The starting design is a helical minibinder of 69 residues, and the modelling finds no reliable way for it to sit on its target, a bacterial carrier domain-containing protein.

Target sequence: MSGRDRVEAEVLRVLRAAAPAARAVTPDDRLLEDLGLAPADVTRLAWDIEQALGADIPRDDLASVFTVRALIDLVDQHYDPLTAEPRHGWHM

Starting binder: MSIIEKELLAEVERLAKEHRATPEQIQKMQWAAGIWAIDYMEKNGATDTAELRAKHTAKFVRMVKKNIL

Structure prediction before any mutation:
Amino acid sequence: MSGRDRVEAEVLRVLRAAAPAARAVTPDDRLLEDLGLAPADVTRLAWDIEQALGADIPRDDLASVFTVRALIDLVDQHYDPLTAEPRHGWHM
Amino acid sequence: MSIIEKELLAEVERLAKEHRATPEQIQKMQWAAGIWAIDYMEKNGATDTAELRAKHTAKFVRMVKKNIL
């Protein structure tokens, strides 16, 4: 599985768990307008993704992310599959 | 609403008028204000001061001008 494929799978998993039940999540969905995710929701989901992948997602860059595709792209930019390790999961 | 979020949203209003921002640009700036306010409170909530808010707000304005306006 490529690093990009791993990122996409994890971001979609987290978004599907947060979105309304039975709603499909597509890359073109807008985080607020289509999925109903407020800034606080997205910040929490970004933390979950960081723990799962061992990535560090800059909050400055997160503030310019408005779609599912843009979130995947940002996470992919900051995920290094050669060195990243999932964190222990003291998760919230 | 936190003090920092109120201050960031005031800056969004000021910038929107100054730059004649579109509704889409205003929505993006408001979104960013929410993210930045949460980030600020997580890092500085126990030590929230006018000086720290002013520094954070100045960085926010630069980011918005660079990336949204």

Every structure and outcome here comes from computation, with no affinity ever measured. Each mutant is made from, and compared with, the best design so far, called the template.

## Ala32 to glutamate

Problem: A32E puts a negative charge on the binder's second helix. What follows?

Solution: Predicted affinity falls, and the starting design remains the template. Neither version has a dependable placement, so contacts cannot tell us whether charge or size is responsible.

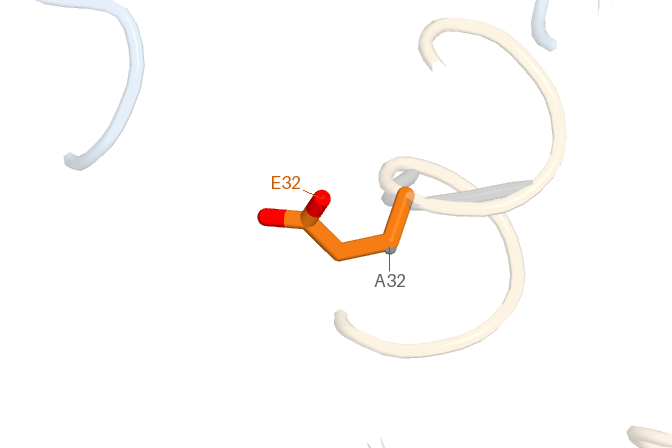
A32E, with the old binder laid onto the new pose and no target residue near enough to draw; close-ups show the old side chain gray, the new orange and target residues blue. Each close-up shows one of several predicted models, with close polar atoms joined by dashes; the text follows the consensus of the predictions, so the two can differ.

## Ile35 to alanine

Problem: I35A cuts a branched hydrophobic side chain on the same helix down to a methyl group. Does that help?

Solution: The mutant is expected to be a weaker binder, so Ile35 stays. Lost hydrophobic surface is a possible cause, but again neither design can be placed with confidence.

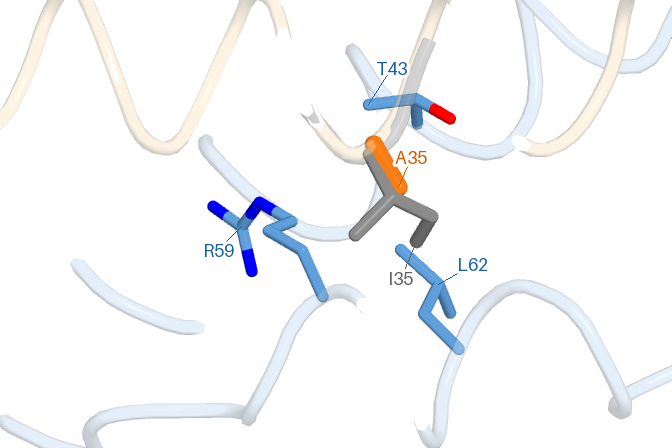
I35A, with the old binder laid onto the new pose, beside target Thr43, Arg59 and Leu62.

## Gly34 to glutamine

Problem: What happens when G34Q adds a polar side chain in the middle of the second helix?

Solution: Predicted affinity rises, and the mutant becomes the template. The binder now has a defined position, with its Gln34 against target Pro39. Glutamine offers the proline ring a surface to rest on and favors a helix more than glycine does; either could contribute.

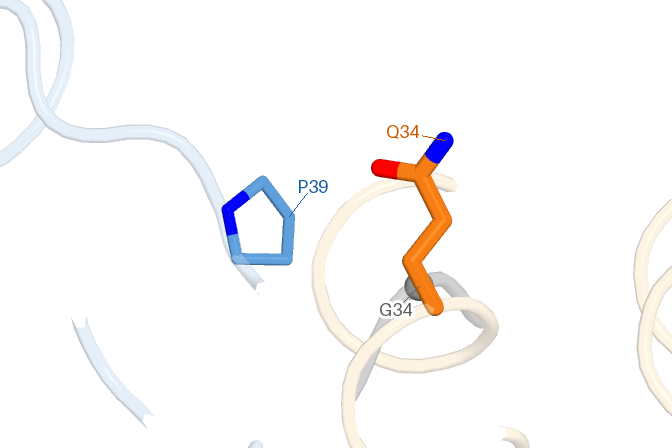
G34Q beside target Pro39.

## Lys28 to arginine

Problem: K28R exchanges one positive residue for another, earlier in that helix. Does the difference matter?

Solution: It brings a predicted gain and is carried forward. Like the lysine, Arg28 lies against target Phe66, but it also forms a salt bridge with target Glu33. Binder Ile35 now reaches target Val42, while binder Trp31 trades packing against target Leu37 and Ala38 for a hydrogen bond to the Leu37 backbone. Binder Glu24 comes near the like-charged Glu33, a possible cost. The gain could reflect either the bridge or the surrounding adjustments.

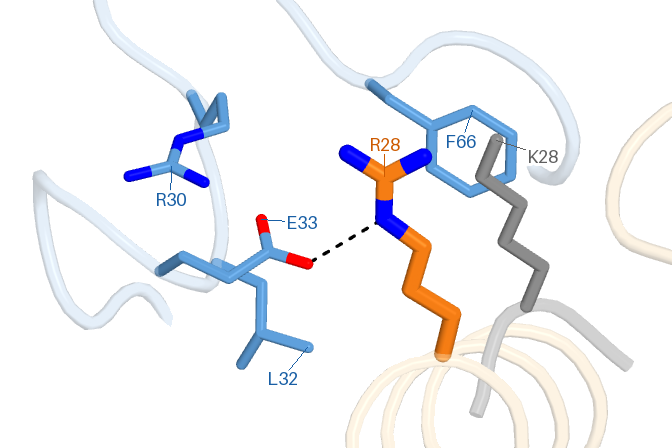
K28R with target Arg30, Leu32, Glu33 and Phe66.

## Ala32 to tyrosine

Problem: How does the second helix take to the aromatic ring introduced by A32Y?

Solution: The predicted loss is large, and alanine stays. Binder Ala32 touches target Ala63; tyrosine keeps that contact, reaches target Phe66 and hydrogen-bonds to the backbone of target Val65. However, binder Trp31 loses Phe66, and binder Met63 loses target Ser64. The ring appears to make its contacts at its neighbors' expense.

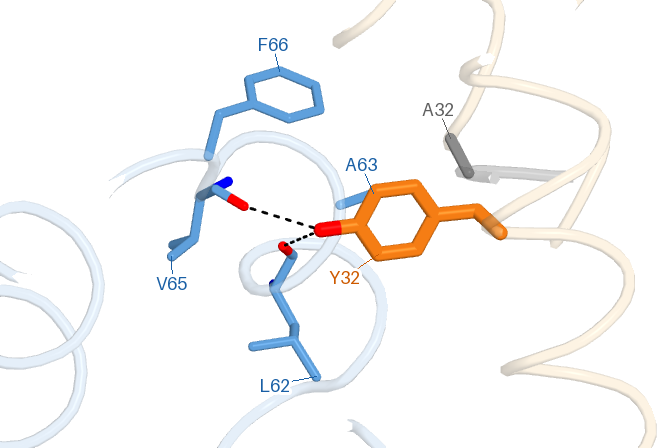
A32Y with target Leu62, Ala63, Val65 and Phe66.

## Ile35 to valine

Problem: I35V removes a single carbon from the binder. What is that carbon worth?

Solution: Predicted affinity falls sharply, so the template keeps isoleucine. Ile35 spans target Pro39, Val42 and Ala63, whereas valine falls short of Val42. Binder Trp31 also parts from target Leu31, and binder Ile38 from target Ala40. Underfilling this hydrophobic spot probably disturbs how the whole helix sits.

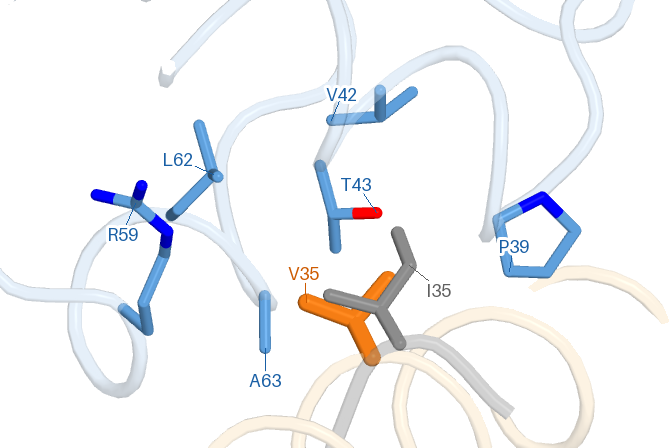
I35V among target Pro39, Val42, Thr43, Arg59, Leu62 and Ala63.

## Arg28 to tyrosine

Problem: R28Y replaces a flexible, charged binder side chain with an aromatic one. Which does the model prefer?

Solution: The tyrosine mutant is expected to be a far weaker binder and is set aside. Arginine pairs with target Glu33 and leans on target Phe66; with tyrosine, the binder's placement becomes uncertain. Lost charge and rigid bulk are both possible causes.

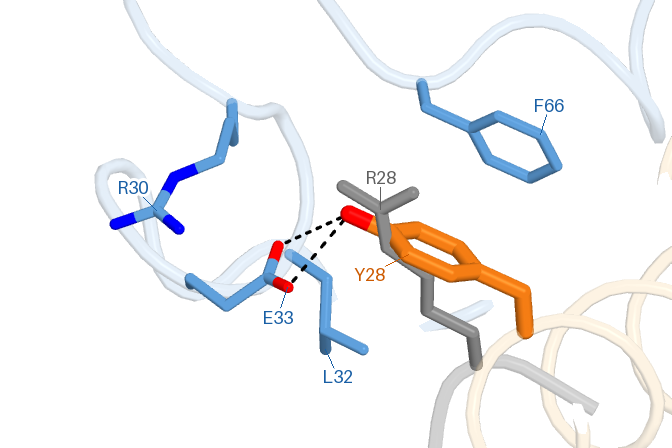
R28Y with target Arg30, Leu32, Glu33 and Phe66.

## Trp36 to phenylalanine

Problem: W36F gives the second helix a smaller aromatic side chain. What would you expect?

Solution: Predicted affinity rises greatly, making this the new template. Tryptophan contacts target Asp60, while phenylalanine meets both Asp60 and Ala63. Binder Trp31 settles back against target Leu37 and Ala38, giving up its backbone hydrogen bond. Target Glu33 loses both its salt bridge to binder Arg28 and its unfavorable proximity to binder Glu24. The smaller ring plausibly lets the helix seat more snugly.

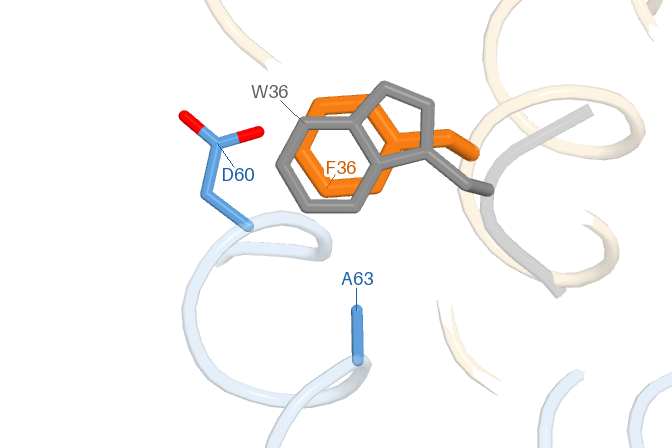
W36F beside target Asp60 and Ala63.

## Ile68 to tryptophan

Problem: Is there anything to gain from I68W, which enlarges a residue at the end of the binder's third helix?

Solution: No, this is a predicted loss, and Ile68 remains. Isoleucine rests on target Phe66, and tryptophan adds target Ser64. Meanwhile binder Asn67 loses Ser64 and binder Trp31 loses target Leu31. The bulky ring may be awkward to accommodate at this edge.

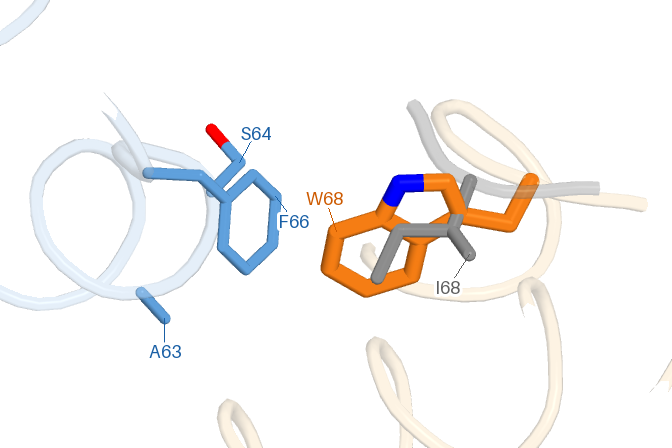
I68W with target Ala63, Ser64 and Phe66.

## Glu42 to threonine

Problem: E42T removes a negative charge late in the second helix. Which way does the prediction move?

Solution: Predicted affinity is about the same, and the template stands. Binder Glu42 only grazes target Thr43, and threonine makes no consistent contact, suggesting that this position contributes little.

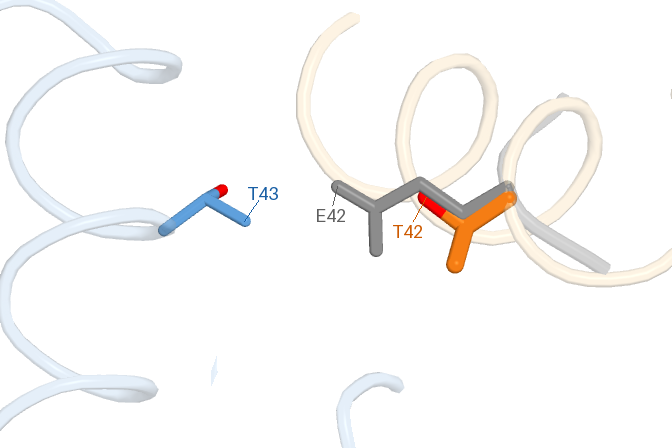
E42T near target Thr43.

## Arg28 to asparagine

Problem: What if binder position 28 becomes short and neutral, through R28N?

Solution: The mutant is expected to bind about as well as the template, which keeps Arg28. Both residues touch target Phe66, and this template has no bridge to target Glu33 to lose. Charge therefore seems dispensable here. That hints at bulk as tyrosine's difficulty, although tyrosine was tried on an earlier template.

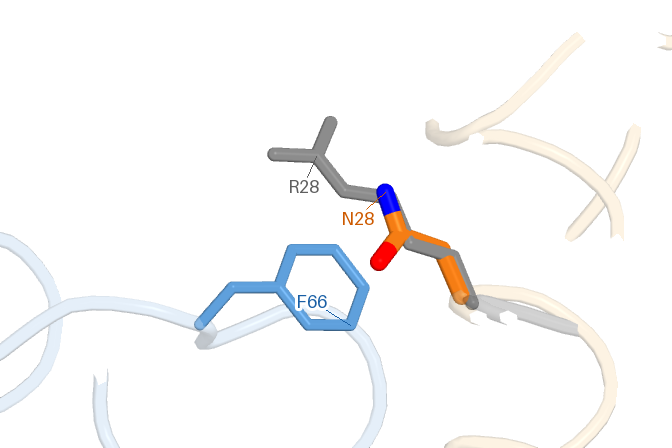
R28N beside target Phe66.

## Trp31 to leucine

Problem: W31L keeps a second-helix residue hydrophobic but removes its rings. How does it fare?

Solution: Predicted affinity drops steeply, and tryptophan is retained. Binder Trp31 covers a broad nonpolar patch made of target Leu31, Leu32, Leu37, Ala38, Pro39, Val42 and Phe66. With leucine, the model cannot settle on a binding position, which suggests that the wide indole ring anchors the interface.

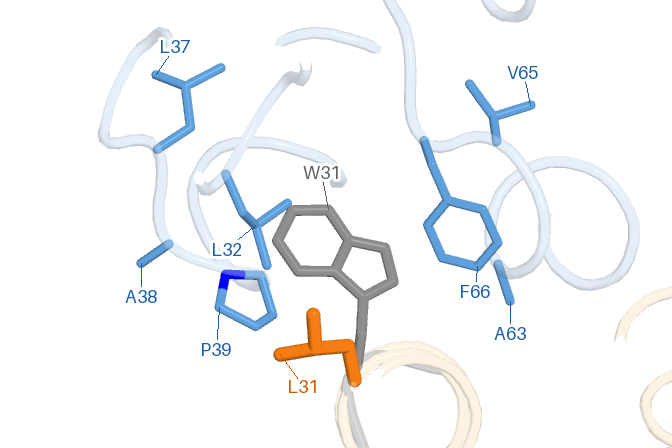
W31L with target Leu32, Leu37, Ala38, Pro39, Ala63, Val65 and Phe66.

## Ile35 to glycine

Problem: I35G removes this binder side chain altogether. How does the current template respond?

Solution: The result is a large predicted loss, and the change is dropped. In this template Ile35 lies against target Pro39 and Ala63; the glycine mutant has no trustworthy placement. As with alanine and valine, too little hydrophobic filling is a likely cause, and glycine may also loosen the helix.

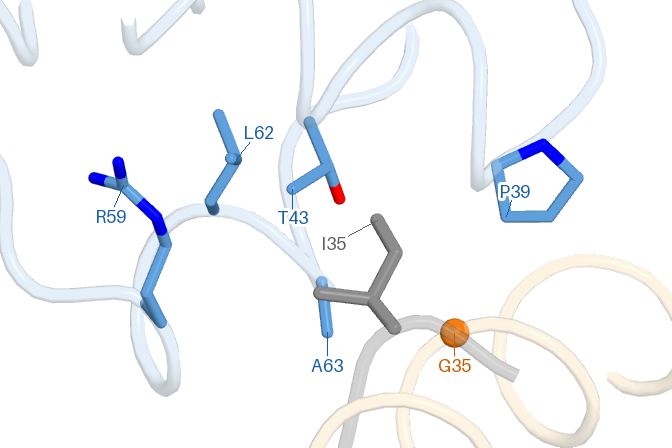
I35G with target Pro39, Thr43, Arg59, Leu62 and Ala63.

## Asn67 to proline

Problem: What does N67P do near the end of the third helix?

Solution: It lowers predicted affinity, so Asn67 stays. Either residue touches target Ser64, but in the mutant binder Lys59 no longer nestles against target Asp60. Proline cannot donate a helical backbone hydrogen bond, so it may distort the helix and shift contacts some distance away.

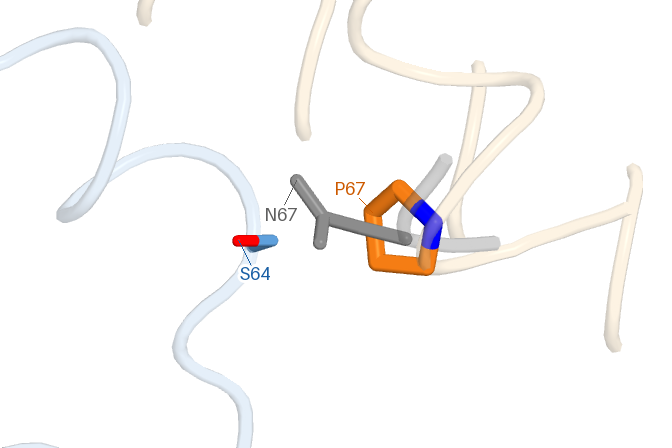
N67P beside target Ser64.

## Ala32 to leucine

Problem: A32L offers more hydrophobic surface on the second helix. Can the target use it?

Solution: This mutant is expected to be a weaker binder and is not kept. Leucine, like alanine, touches only target Ala63. Binder Arg28 regains its bridge to target Glu33, and binder Ile35 reaches target Val42. Yet binder Trp31 exchanges its packing with target Leu37, Ala38 and Phe66 for a hydrogen bond to the Leu37 backbone. Taken with glutamate and tyrosine, this suggests that position 32 needs to be small.

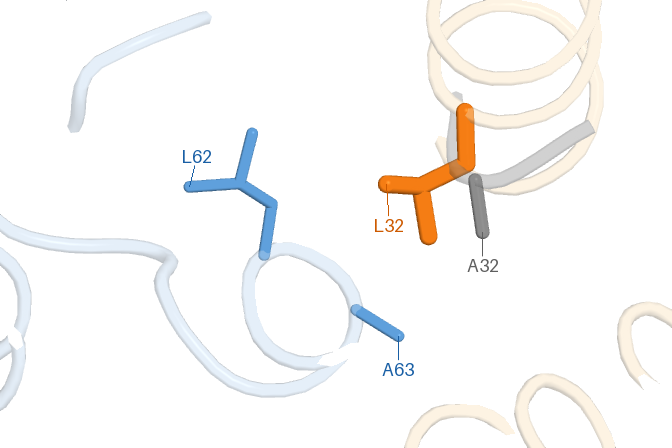
A32L beside target Leu62 and Ala63.

## Phe36 to glycine

Problem: F36G shrinks binder position 36 further. Where does that lead?

Solution: Predicted affinity falls a long way, and Phe36 stays. The ring meets target Asp60 and Ala63, whereas glycine scarcely brushes Ala63, and binder Lys59 loses its packing with Asp60. Binder Trp31 again swaps packing against target Leu37 and Ala38 for the backbone hydrogen bond. Renewed contacts from binder Arg28 to target Glu33 and binder Ile35 to target Val42 do not compensate. The site seems to need filling, with something smaller than tryptophan.

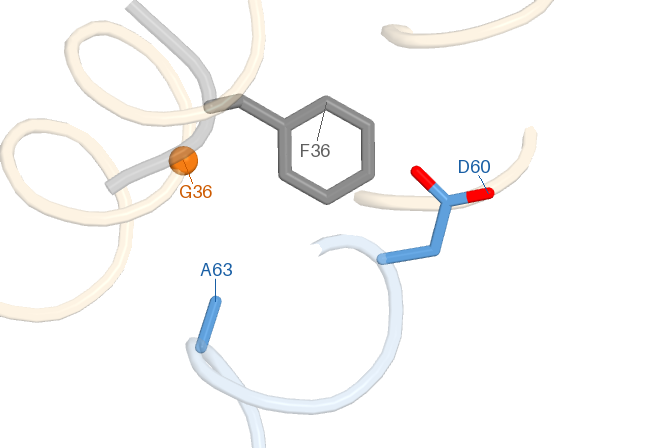
F36G beside target Asp60 and Ala63.

## Ile68 to methionine

Problem: I68M puts a flexible, unbranched side chain at the end of the third helix. Does that alter the prediction?

Solution: Predicted affinity holds roughly level, and the template is unchanged. The side chain's contact moves from target Phe66 to target Ser64, while binder Asn67 loses Ser64 and binder Trp31 loses target Leu31. Those neighbors suffer the same losses with I68W, so the contacts alone do not explain the differing outcomes.

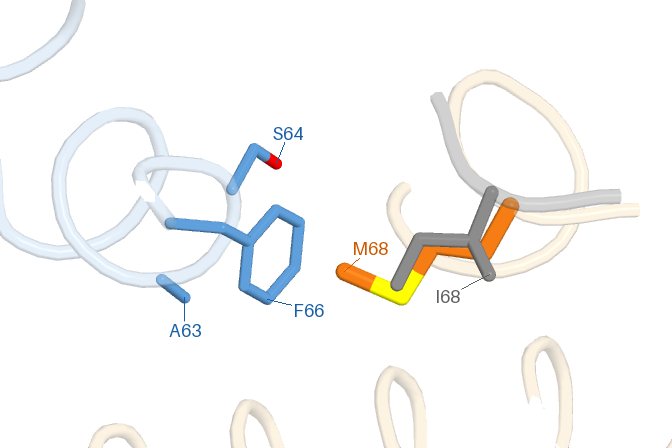
I68M with target Ala63, Ser64 and Phe66.

## Trp31 to phenylalanine

Problem: W31F leaves binder position 31 aromatic but smaller. How does a single ring compare?

Solution: It gives a predicted loss, so Trp31 remains. Phenylalanine holds target Leu32, Ala38, Pro39 and Val42 but misses Leu31, Leu37 and Phe66. New contacts from binder Ile35 to target Val42 and binder Ile38 to target Pro39 do not make up the difference. One ring apparently covers the patch better than leucine, though less fully than tryptophan.

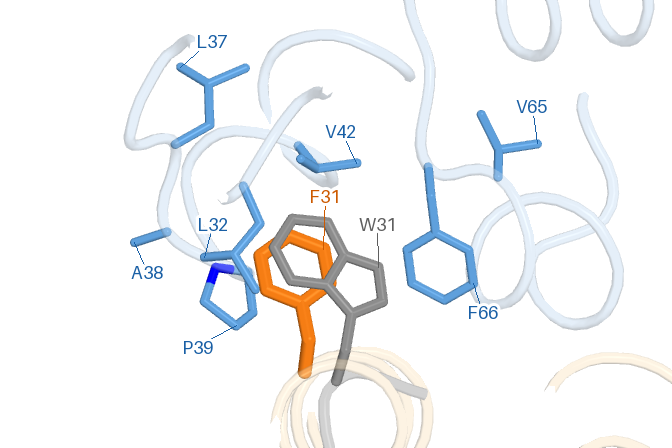
W31F with target Leu32, Leu37, Ala38, Pro39, Val42, Val65 and Phe66.

## What the target asks of a binder

The best design carries K28R+G34Q+W36F. It has a confidently modelled interface and is expected to be a far stronger binder than the start.

Final sequence: MSIIEKELLAEVERLAKEHRATPEQIQRMQWAAQIFAIDYMEKNGATDTAELRAKHTAKFVRMVKKNIL

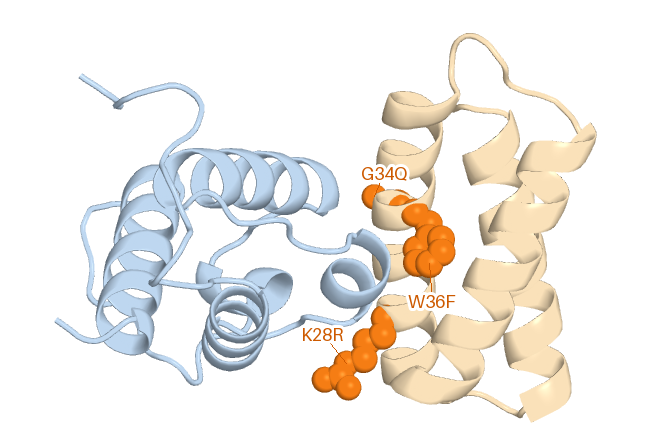
The final complex, with the target pale blue, the binder pale orange and the side chains that differ from the start as orange spheres.

The predictions favor an interface carried by the binder's second helix. Tryptophan at 31 covers the target's nonpolar patch around Leu32, Leu37, Val42 and Phe66. A full-sized isoleucine at 35 fits between target Pro39 and Ala63, and phenylalanine at 36 lies against target Asp60 and Ala63. Beside them, a small alanine is preferred at 32, and glutamine is preferred to glycine at 34.

The rim appears more tolerant: binder position 28 accepts arginine or asparagine, 42 glutamate or threonine, and 68 isoleucine or methionine. The final model also has binder Gln27 hydrogen-bonded to target Glu33 and binder Lys59 in a salt bridge with target Asp60, though no mutant tests either position directly.

The predictions argue against shrinking binder Trp31 or Ile35, stripping the ring from 36, enlarging 32, placing large aromatics at 28 or 68, and putting proline at 67. On this target they favor preserving the nonpolar fit around binder Trp31, Ile35 and Phe36 over adding a hydrogen bond or salt bridge at its expense.